Interviewer: The target is 8-oxo-dGTP diphosphatase from a Verrucomicrobiales bacterium.

Target sequence: MKALAGNPVRVAAGLVFKNDELLISKRPESVHLGGLWEFPGGKLEIGETYEDCVIREIYEELGIEVKVDYIFEEVLHQYGDITIFIKFFICKLLRGEPKKIQCSDFVWVRRNDLGIYDFPSADIKIINRLRNDNALWGN

Starting binder: MSFEEFARGLNPLYLYEFYEALLEAGEEDAAEALKEALLNPKEFTEEEKAEMEEVMKAAREAWEEARRRRREQQ

Computed backbone of the complex, before any changes:
């Protein structure tokens, strides 16, 4: 590894909407990671676009089909000598109902309830941007 | 269960914040083990799974402590 200076770990995450509700999922209930909420997503595979990655990860984790609408935010984080580049996509539900395939829980969250869920500190800015974007929540 | 399965679906920011929290807490061996697992995923033996569970427990504790400290400073 030398995720180094010019070659970040590439990640895609999905902000999945059905009408005016946002899908979040909860980390599996393993003894050490339970209780952590997240947006579905993961690392790009070789040859994969960010859009294909987020569609694949959502299907693997929750069993639903989505379409990517647009990039909401691009984030670059440095953690010591590791750099992560994350694209957050607004996605729309196309087919299916969520299933707990690789998560212990999921919730369709209304705008005003999003703040009660525990997320990583780095997601606070994304959460605030989501809560302040009137167009996302049915205008 | 591989670490890839263990980590799949988790917001990668948790994993890297855990790594930074371990370093901040002086848990250098645990931080290196987590970094290696993140960068070079493999299928774990049962012994390796147990080791990684201890690493993740330490990481969660360090991460929660770091969050508490930051909130107290604000």
């Amino acid at each position: 590894m030398k995720a180094l200076a010019g070659n970040p770990v590439r990640v895609a995450a999905g902000l999945v909407f059905k009408n005016d509700e946002l899908l979040i999922s909860k980390r599996p209930e393993s003894v050490h990671l339970g209780g952590l909420w997240e947006f579905p997503g993961g690392k790009l595979e070789i040859g994969e676009t960010y859009e294909d990655c987020v569609i694949r990860e959502i299907y693997e984790e929750l069993g639903i089909e989505v379409k990517v609408d647009y990039i909401f935010e691009e984030v670059l984080h440095q953690y010591g000598d590791i750099t992560i580049f994350i694209k957050f996509f607004i996605c729309k539900l196309l087919r299916g109902e969520p299933k707990k395939i690789q998560c212990s829980d999921f919730v369709w969250v209304r705008r005003n309830d999003l703040g009660i869920y525990d997320f990583p500190s780095a997601d606070i800015k994304i959460i605030n941007r989501l809560r302040n974007d009137n167009a996302l929540w049915g205008n | 269960m591989s670490f890839e399965e263990f980590a799949r679906g988790l917001n990668p920011l948790y994993l890297y914040e855990f790594y930074e929290a371990l370093l901040e807490a002086g848990e250098e061996d645990a931080a290196e083990a987590l970094k290696e697992a993140l960068l070079n995923p493999k299928e774990f033996t049962e012994e390796e799974k147990a080791e990684m569970e201890e690493v993740m427990k330490a990481a969660r504790e360090a991460w929660e402590e770091a969050r508490r400290r930051r909130r107290e400073q604000q």

Designer: All structures and outcomes here are computed predictions about the binding interface, not measurements.

Interviewer: What are E17N and E53D likely to do to binding?

Designer: Likely diminish it, so the starting design remains the baseline. The binder's Glu17 lies against target Tyr79, Pro120 and Ser121 and hydrogen-bonds to the backbone of Ser121 and Ala122, while its Glu53 only grazes the target. Shorter, neutral asparagine may miss those bonds, though the variant's placement is uncertain.

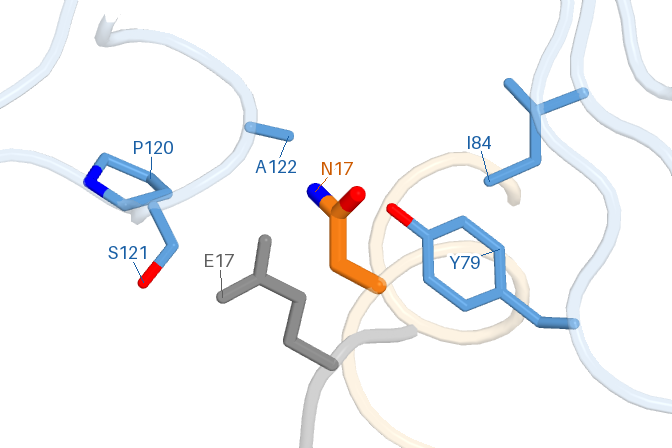
E17N overlaid on the earlier pose near target Tyr79, Pro120 and Ser121, with the old side chain gray, the new orange and target residues blue. Here and below, any dashes link polar atoms that lie close in one sampled model; the text counts only contacts that most of the models share.

Interviewer: I'm tempted to drop F6E with L10W from the panel. Would that mean missing a better binder?

Designer: No, predicted binding is about the same, and the baseline stands. The binder's Phe6 brushes target Arg27, and its Leu10 rests against it. The new residues can't be placed reliably, so contacts don't explain the tie.

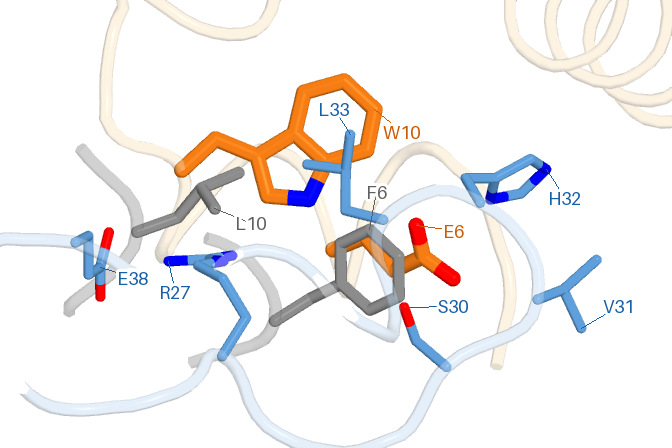
F6E and L10W near target Arg27 and Leu33.

Interviewer: Would you expect F18L and M56H to help this binder engage the target?

Designer: No, they should hinder engagement. The binder's Phe18 and Met56 both touch target Leu33. A smaller leucine and a more polar histidine may cover that hydrophobic side chain less well, but no dependable pose confirms it.

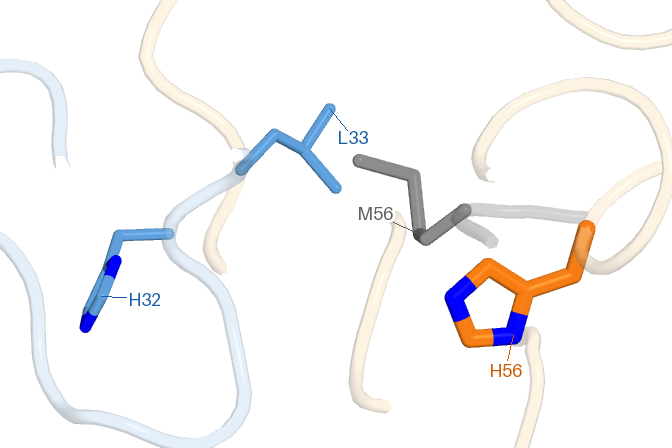
M56H beside target His32 and Leu33.

Interviewer: Predict the consequence of G9L and R67F for target engagement.

Designer: Probably weaker engagement. The binder's loop residue Gly9 skims target Glu38, Gly41 and Glu61, and its Arg67 forms a salt bridge with target Asp118. Leucine could crowd the loop, and phenylalanine can't pair with a charge, but the pose is too uncertain to assign blame.

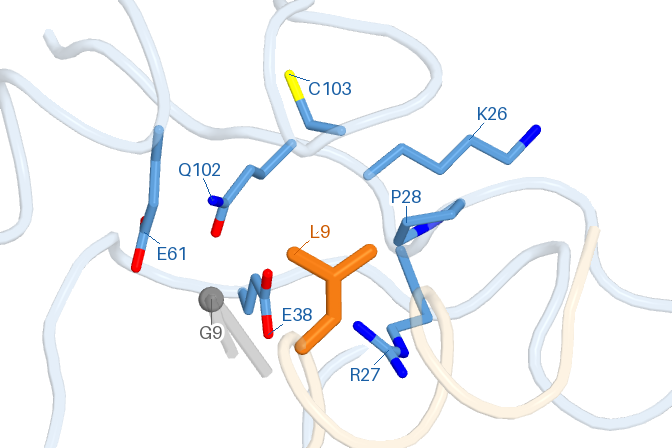
G9L overlaid on the earlier pose near target Arg27, Glu38 and Glu61.

Interviewer: Does the variant with P12I and Y16L show enhanced affinity over the baseline?

Designer: Yes, predicted affinity is greatly enhanced, and this becomes the baseline. Both changes sit in the binder's second helix. Ile12 keeps proline's contact with target Val11 and adds Lys43. Leu16 meets target Tyr79, Ile82 and Ile84 as tyrosine does, perhaps fitting that hydrophobic patch more comfortably. Binder Asn11 and Tyr19 also gain hydrogen bonds to target Glu38 and Asp81, respectively. The two changes share the credit.

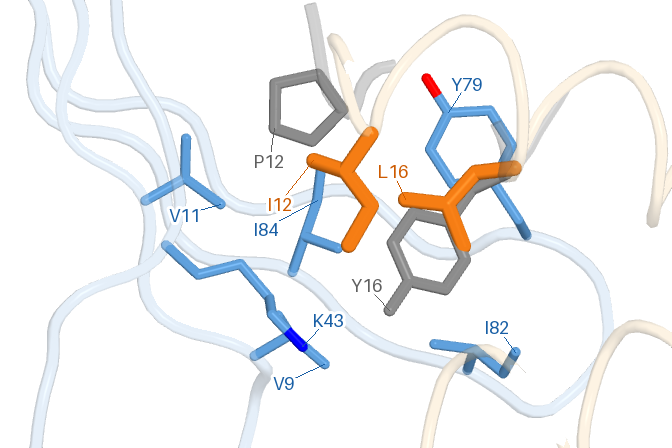
Y16L and P12I with target Val11, Lys43, Tyr79, Ile82 and Ile84.

Interviewer: What are Y14Q and W63F likely to do to binding?

Designer: Likely enhance it, so both join the baseline. The binder's Gln14 touches target Arg27 and Leu36, giving up tyrosine's broader packing and its bonds to the backbone of target Trp37 and Asp118. Binder Phe63 stays on target Leu36. The pose shifts, and binder Glu17 gains a hydrogen bond to target Tyr79. Smaller side chains may let the binder settle differently, since the lost contacts alone wouldn't suggest a gain.

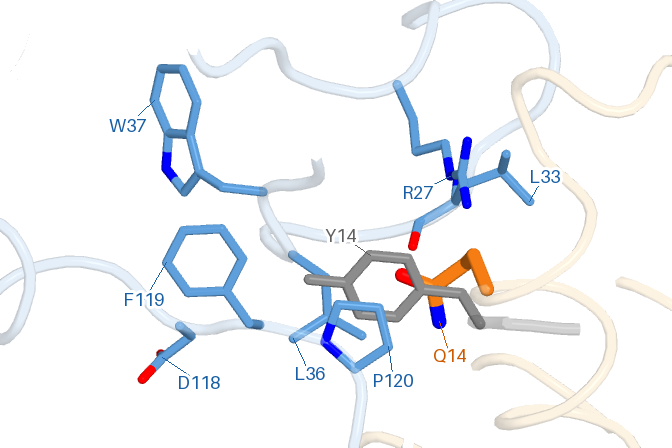
Y14Q among target Arg27, Leu36, Trp37 and Asp118.

Interviewer: I'm tempted to skip the step with L10F, E17L and L39M. Would I miss a better binder?

Designer: No, skip it; predicted binding declines sharply. The binder's Phe10 gains contact with target Leu33, and its Met39 with target Val9 and Ile82. But binder Leu17, though still against target Tyr79 and Pro120, loses glutamate's hydrogen bonds to Tyr79 and Ser121. The extra packing seems a poor trade for those bonds.

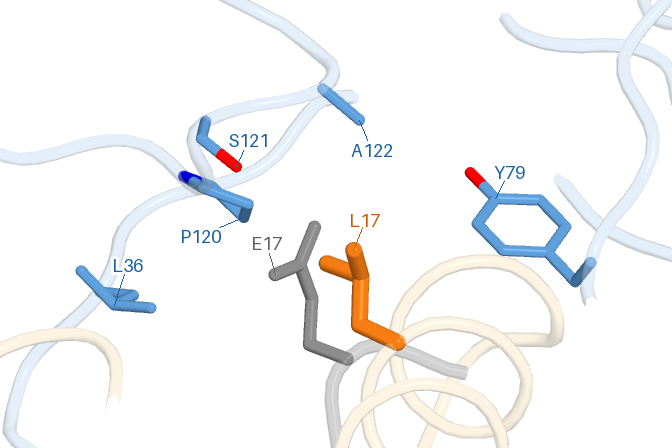
E17L beside target Tyr79, Pro120 and Ser121.

Interviewer: Would you expect I12H and Y19I to help engagement?

Designer: No, they should hinder it severely. In the baseline, binder Ile12 touches target Val11, and binder Tyr19 lies on target Tyr79 and Ile82 while bonding to Asp81. Histidine brings polarity to a hydrophobic contact, and isoleucine lacks tyrosine's hydroxyl. Either could matter, as no trustworthy pose emerges.

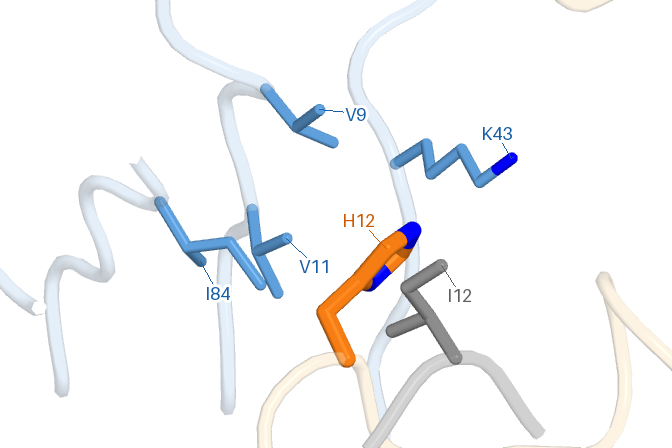
I12H near target Val9, Val11 and Lys43.

Interviewer: Predict the consequence of L16E and E20R.

Designer: Probably much weaker engagement. The binder's Leu16 sits on target Tyr79, Ile82 and Ile84, and its Glu20 also leans on Tyr79. Burying a charge in that patch is plausibly costly, though the reversed charge at position 20 may contribute, and the docking is unresolved.

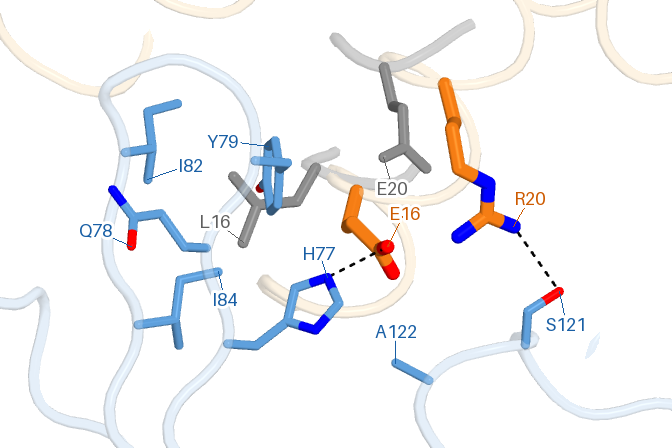
L16E and E20R around target Tyr79, Ile82 and Ile84.

Interviewer: Do L10I and Q14N enhance affinity over the baseline?

Designer: No, predicted affinity is diminished. The binder's Ile10 only grazes target Arg27, as leucine does. Its Asn14 keeps glutamine's contacts with target Arg27 and Leu36 and even adds a hydrogen bond to Glu38. The contacts don't account for this decline.

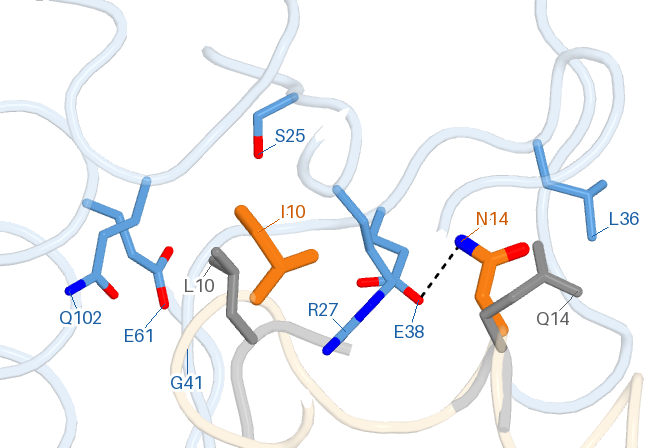
Q14N and L10I near target Arg27, Leu36 and Glu38.

Interviewer: What are N11S, L38I and R67M likely to do to binding?

Designer: Likely enhance it greatly, and all three enter the baseline. In the binder's loop, Ser11 stays against target Arg27 and makes a hydrogen bond to Glu38 that Asn11 lacks in the shifted pose. Binder Met67 trades the salt bridge with target Asp118 for packing on Leu36 and Asp118, which a flexible, nonpolar chain may suit. Binder Ile38 remains peripheral, and Ile12 gains contact with target Val9. No change is isolated, but that salt bridge looks dispensable.

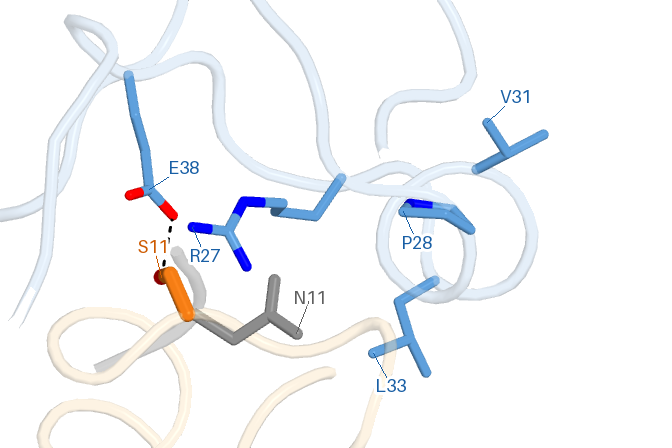
N11S beside target Arg27 and Glu38.

Interviewer: If I drop L10A with S11T and E20I, do I miss a better binder?

Designer: No, predicted binding falls steeply. The binder's Ala10 reaches target Leu33, its Thr11 keeps the bond to target Glu38, and its Ile20 stays on target Tyr79. Threonine's extra methyl might crowd the loop, but the contacts offer no clear explanation.

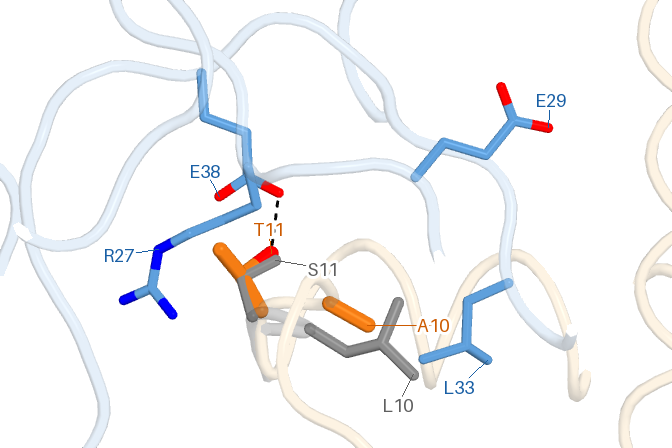
S11T and L10A near target Arg27, Leu33 and Glu38.

Interviewer: Would you expect E17V and Y19W to help the binder engage?

Designer: No, they should hinder it badly. Valine can't make binder Glu17's hydrogen bonds to target Tyr79 and Ser121, and bulkier tryptophan may not reproduce binder Tyr19's bond to target Asp81. That is inference, because the variant finds no convincing pose.

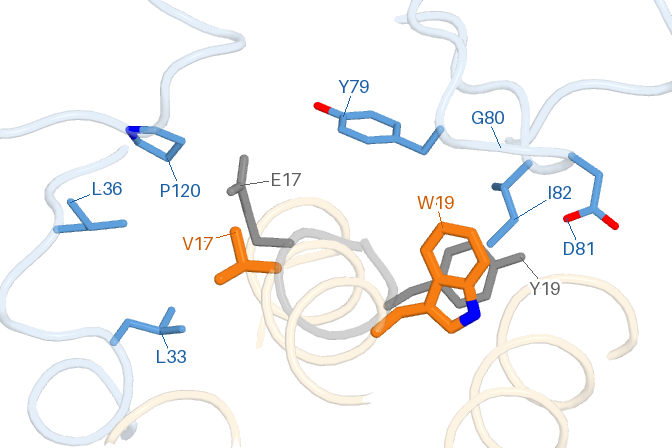
E17V and Y19W with target Tyr79, Asp81 and Pro120.

Interviewer: Predict the consequence of L10D and Q14Y.

Designer: Probably weaker engagement. The binder's Asp10 loses leucine's faint touch on target Arg27 and Glu29. Its restored Tyr14 meets target Arg27, Gly35 and Leu36 and bonds to Leu36's backbone, where glutamine now makes only glancing contact. More contact at position 14 doesn't ensure a better design, though the aspartate could be responsible.

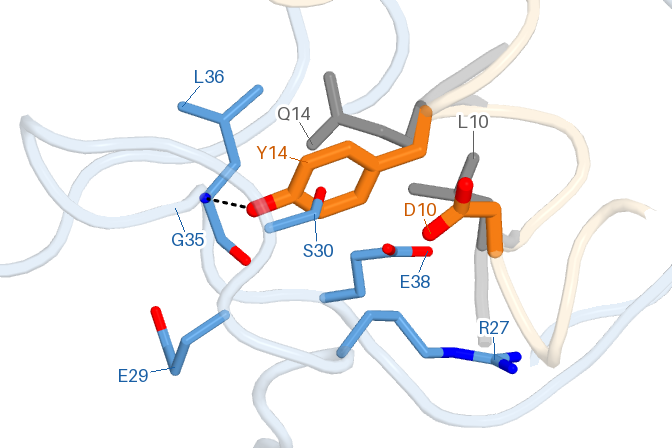
Q14Y and L10D near target Arg27, Gly35 and Leu36.

Interviewer: Does the variant with S11D and E64G show enhanced affinity?

Designer: No, it is predicted to be diminished. The binder's Asp11 gains a salt bridge with target Arg27, but replaces serine's bond to Glu38 with a close approach of like charges. Repulsion may outweigh the gain. Binder Gly64 also loses light contact with target His32 and Leu33, and could loosen its own helix.

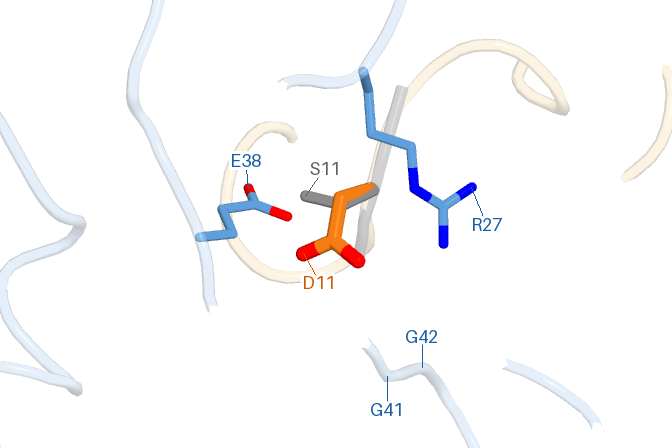
S11D with target Arg27 and Glu38.

Interviewer: What are L16F, Y19L and R70I likely to do to binding?

Designer: Likely diminish it greatly. A ring at binder position 16 may be too bulky for target Tyr79, Ile82 and Ile84, and leucine at 19 can't hydrogen-bond to target Asp81. Binder Arg70 has only marginal contact to lose. With the pose in doubt, these explanations are tentative.

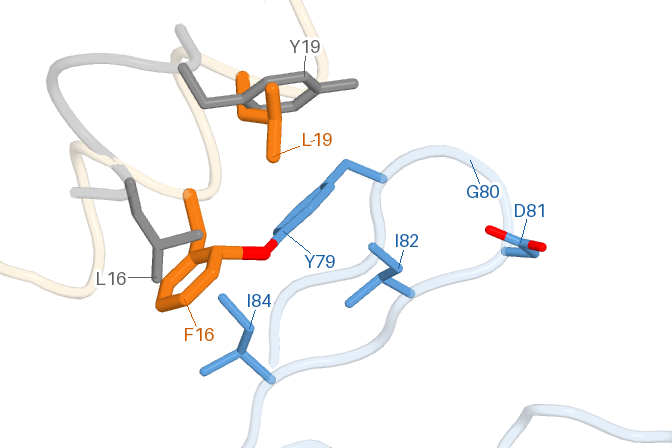
L16F and Y19L near target Tyr79, Asp81, Ile82 and Ile84.

Interviewer: I'm tempted to drop L10Y with L16I. Would that cost me a better binder?

Designer: No, drop it; predicted binding declines. The binder's Tyr10 gains packing on target Glu29, but its Ile16 loses target Ile84 while keeping Tyr79 and Ile82. Binder Tyr19's bond also moves from target Asp81's side chain to its backbone. Isoleucine branches closer to the main chain than leucine, so shape may matter as well as hydrophobicity.

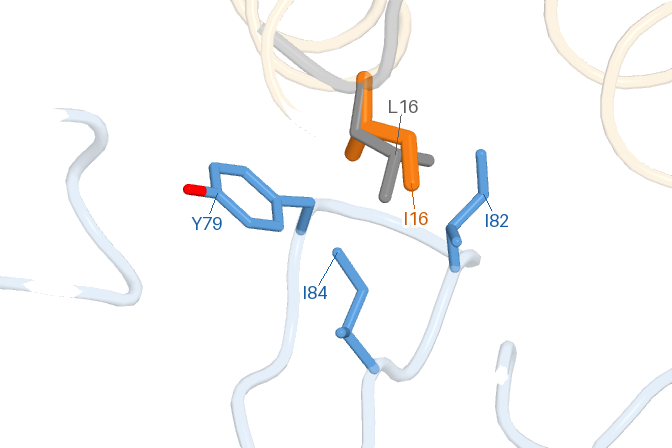
L16I with target Tyr79, Ile82 and Ile84.

Interviewer: Would you expect L10M, L16Y and A50K to help engagement?

Designer: No, they should hinder it strongly. Binder Leu10 hardly touches the target and Ala50 has no lasting contact, so suspicion falls on replacing Leu16, which sits on target Tyr79, Ile82 and Ile84. That agrees with the earlier gain when tyrosine gives way to leucine, although this variant can't be positioned with confidence.

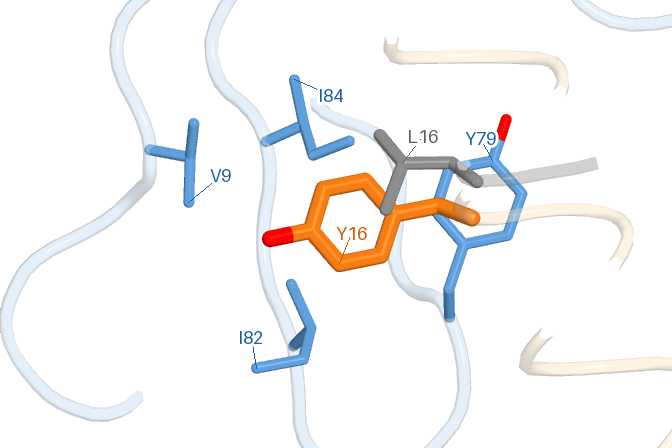
L16Y near target Tyr79, Ile82 and Ile84.

Interviewer: Which design comes out best overall?

Designer: The one carrying N11S, P12I, Y14Q, Y16L, L38I, W63F and R67M. It is predicted to bind far better than the start, with a confidently modelled interface.

Its sequence: MSFEEFARGLSILQLLEFYEALLEAGEEDAAEALKEAILNPKEFTEEEKAEMEEVMKAAREAFEEAMRRRREQQ

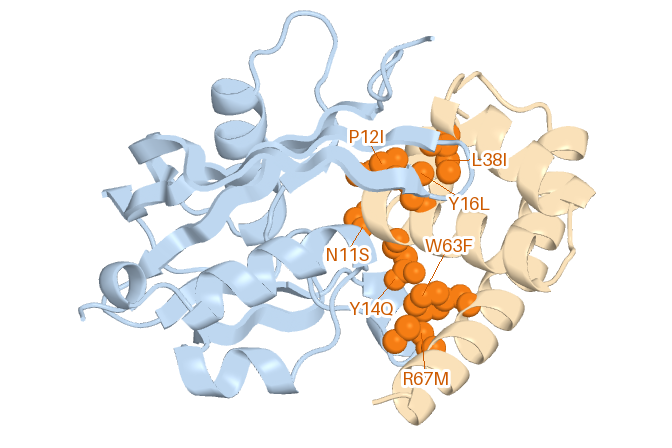
The final complex, with the target pale blue, the binder pale orange and side chains that differ from the start as orange spheres.

Interviewer: What does this target want from a binder?

Designer: The predictions favor an interface centered on the binder's second helix, though every step combines changes, so individual preferences are inferred. Binder Leu16 suits the target's Tyr79, Ile82 and Ile84 patch, with Ile12 on target Val9, Leu13 on Ile86 and Pro120, and Phe18 on Leu33. Polar anchors accompany that packing: binder Glu17 to target Tyr79 and Ser121, Tyr19 and Lys35 to Asp81, and a small, neutral Ser11 to Glu38. From the fourth helix, binder Phe63 and Met67 cover target Leu36, while Arg71 pairs with target Asp118.

The predictions disfavor rings, charge or early branching at binder position 16, replacing Glu17 or Tyr19, and a negative charge at position 11. Glutamine is the favored choice at 14, and no replacement at 10 comes with a gain, even when it adds contacts.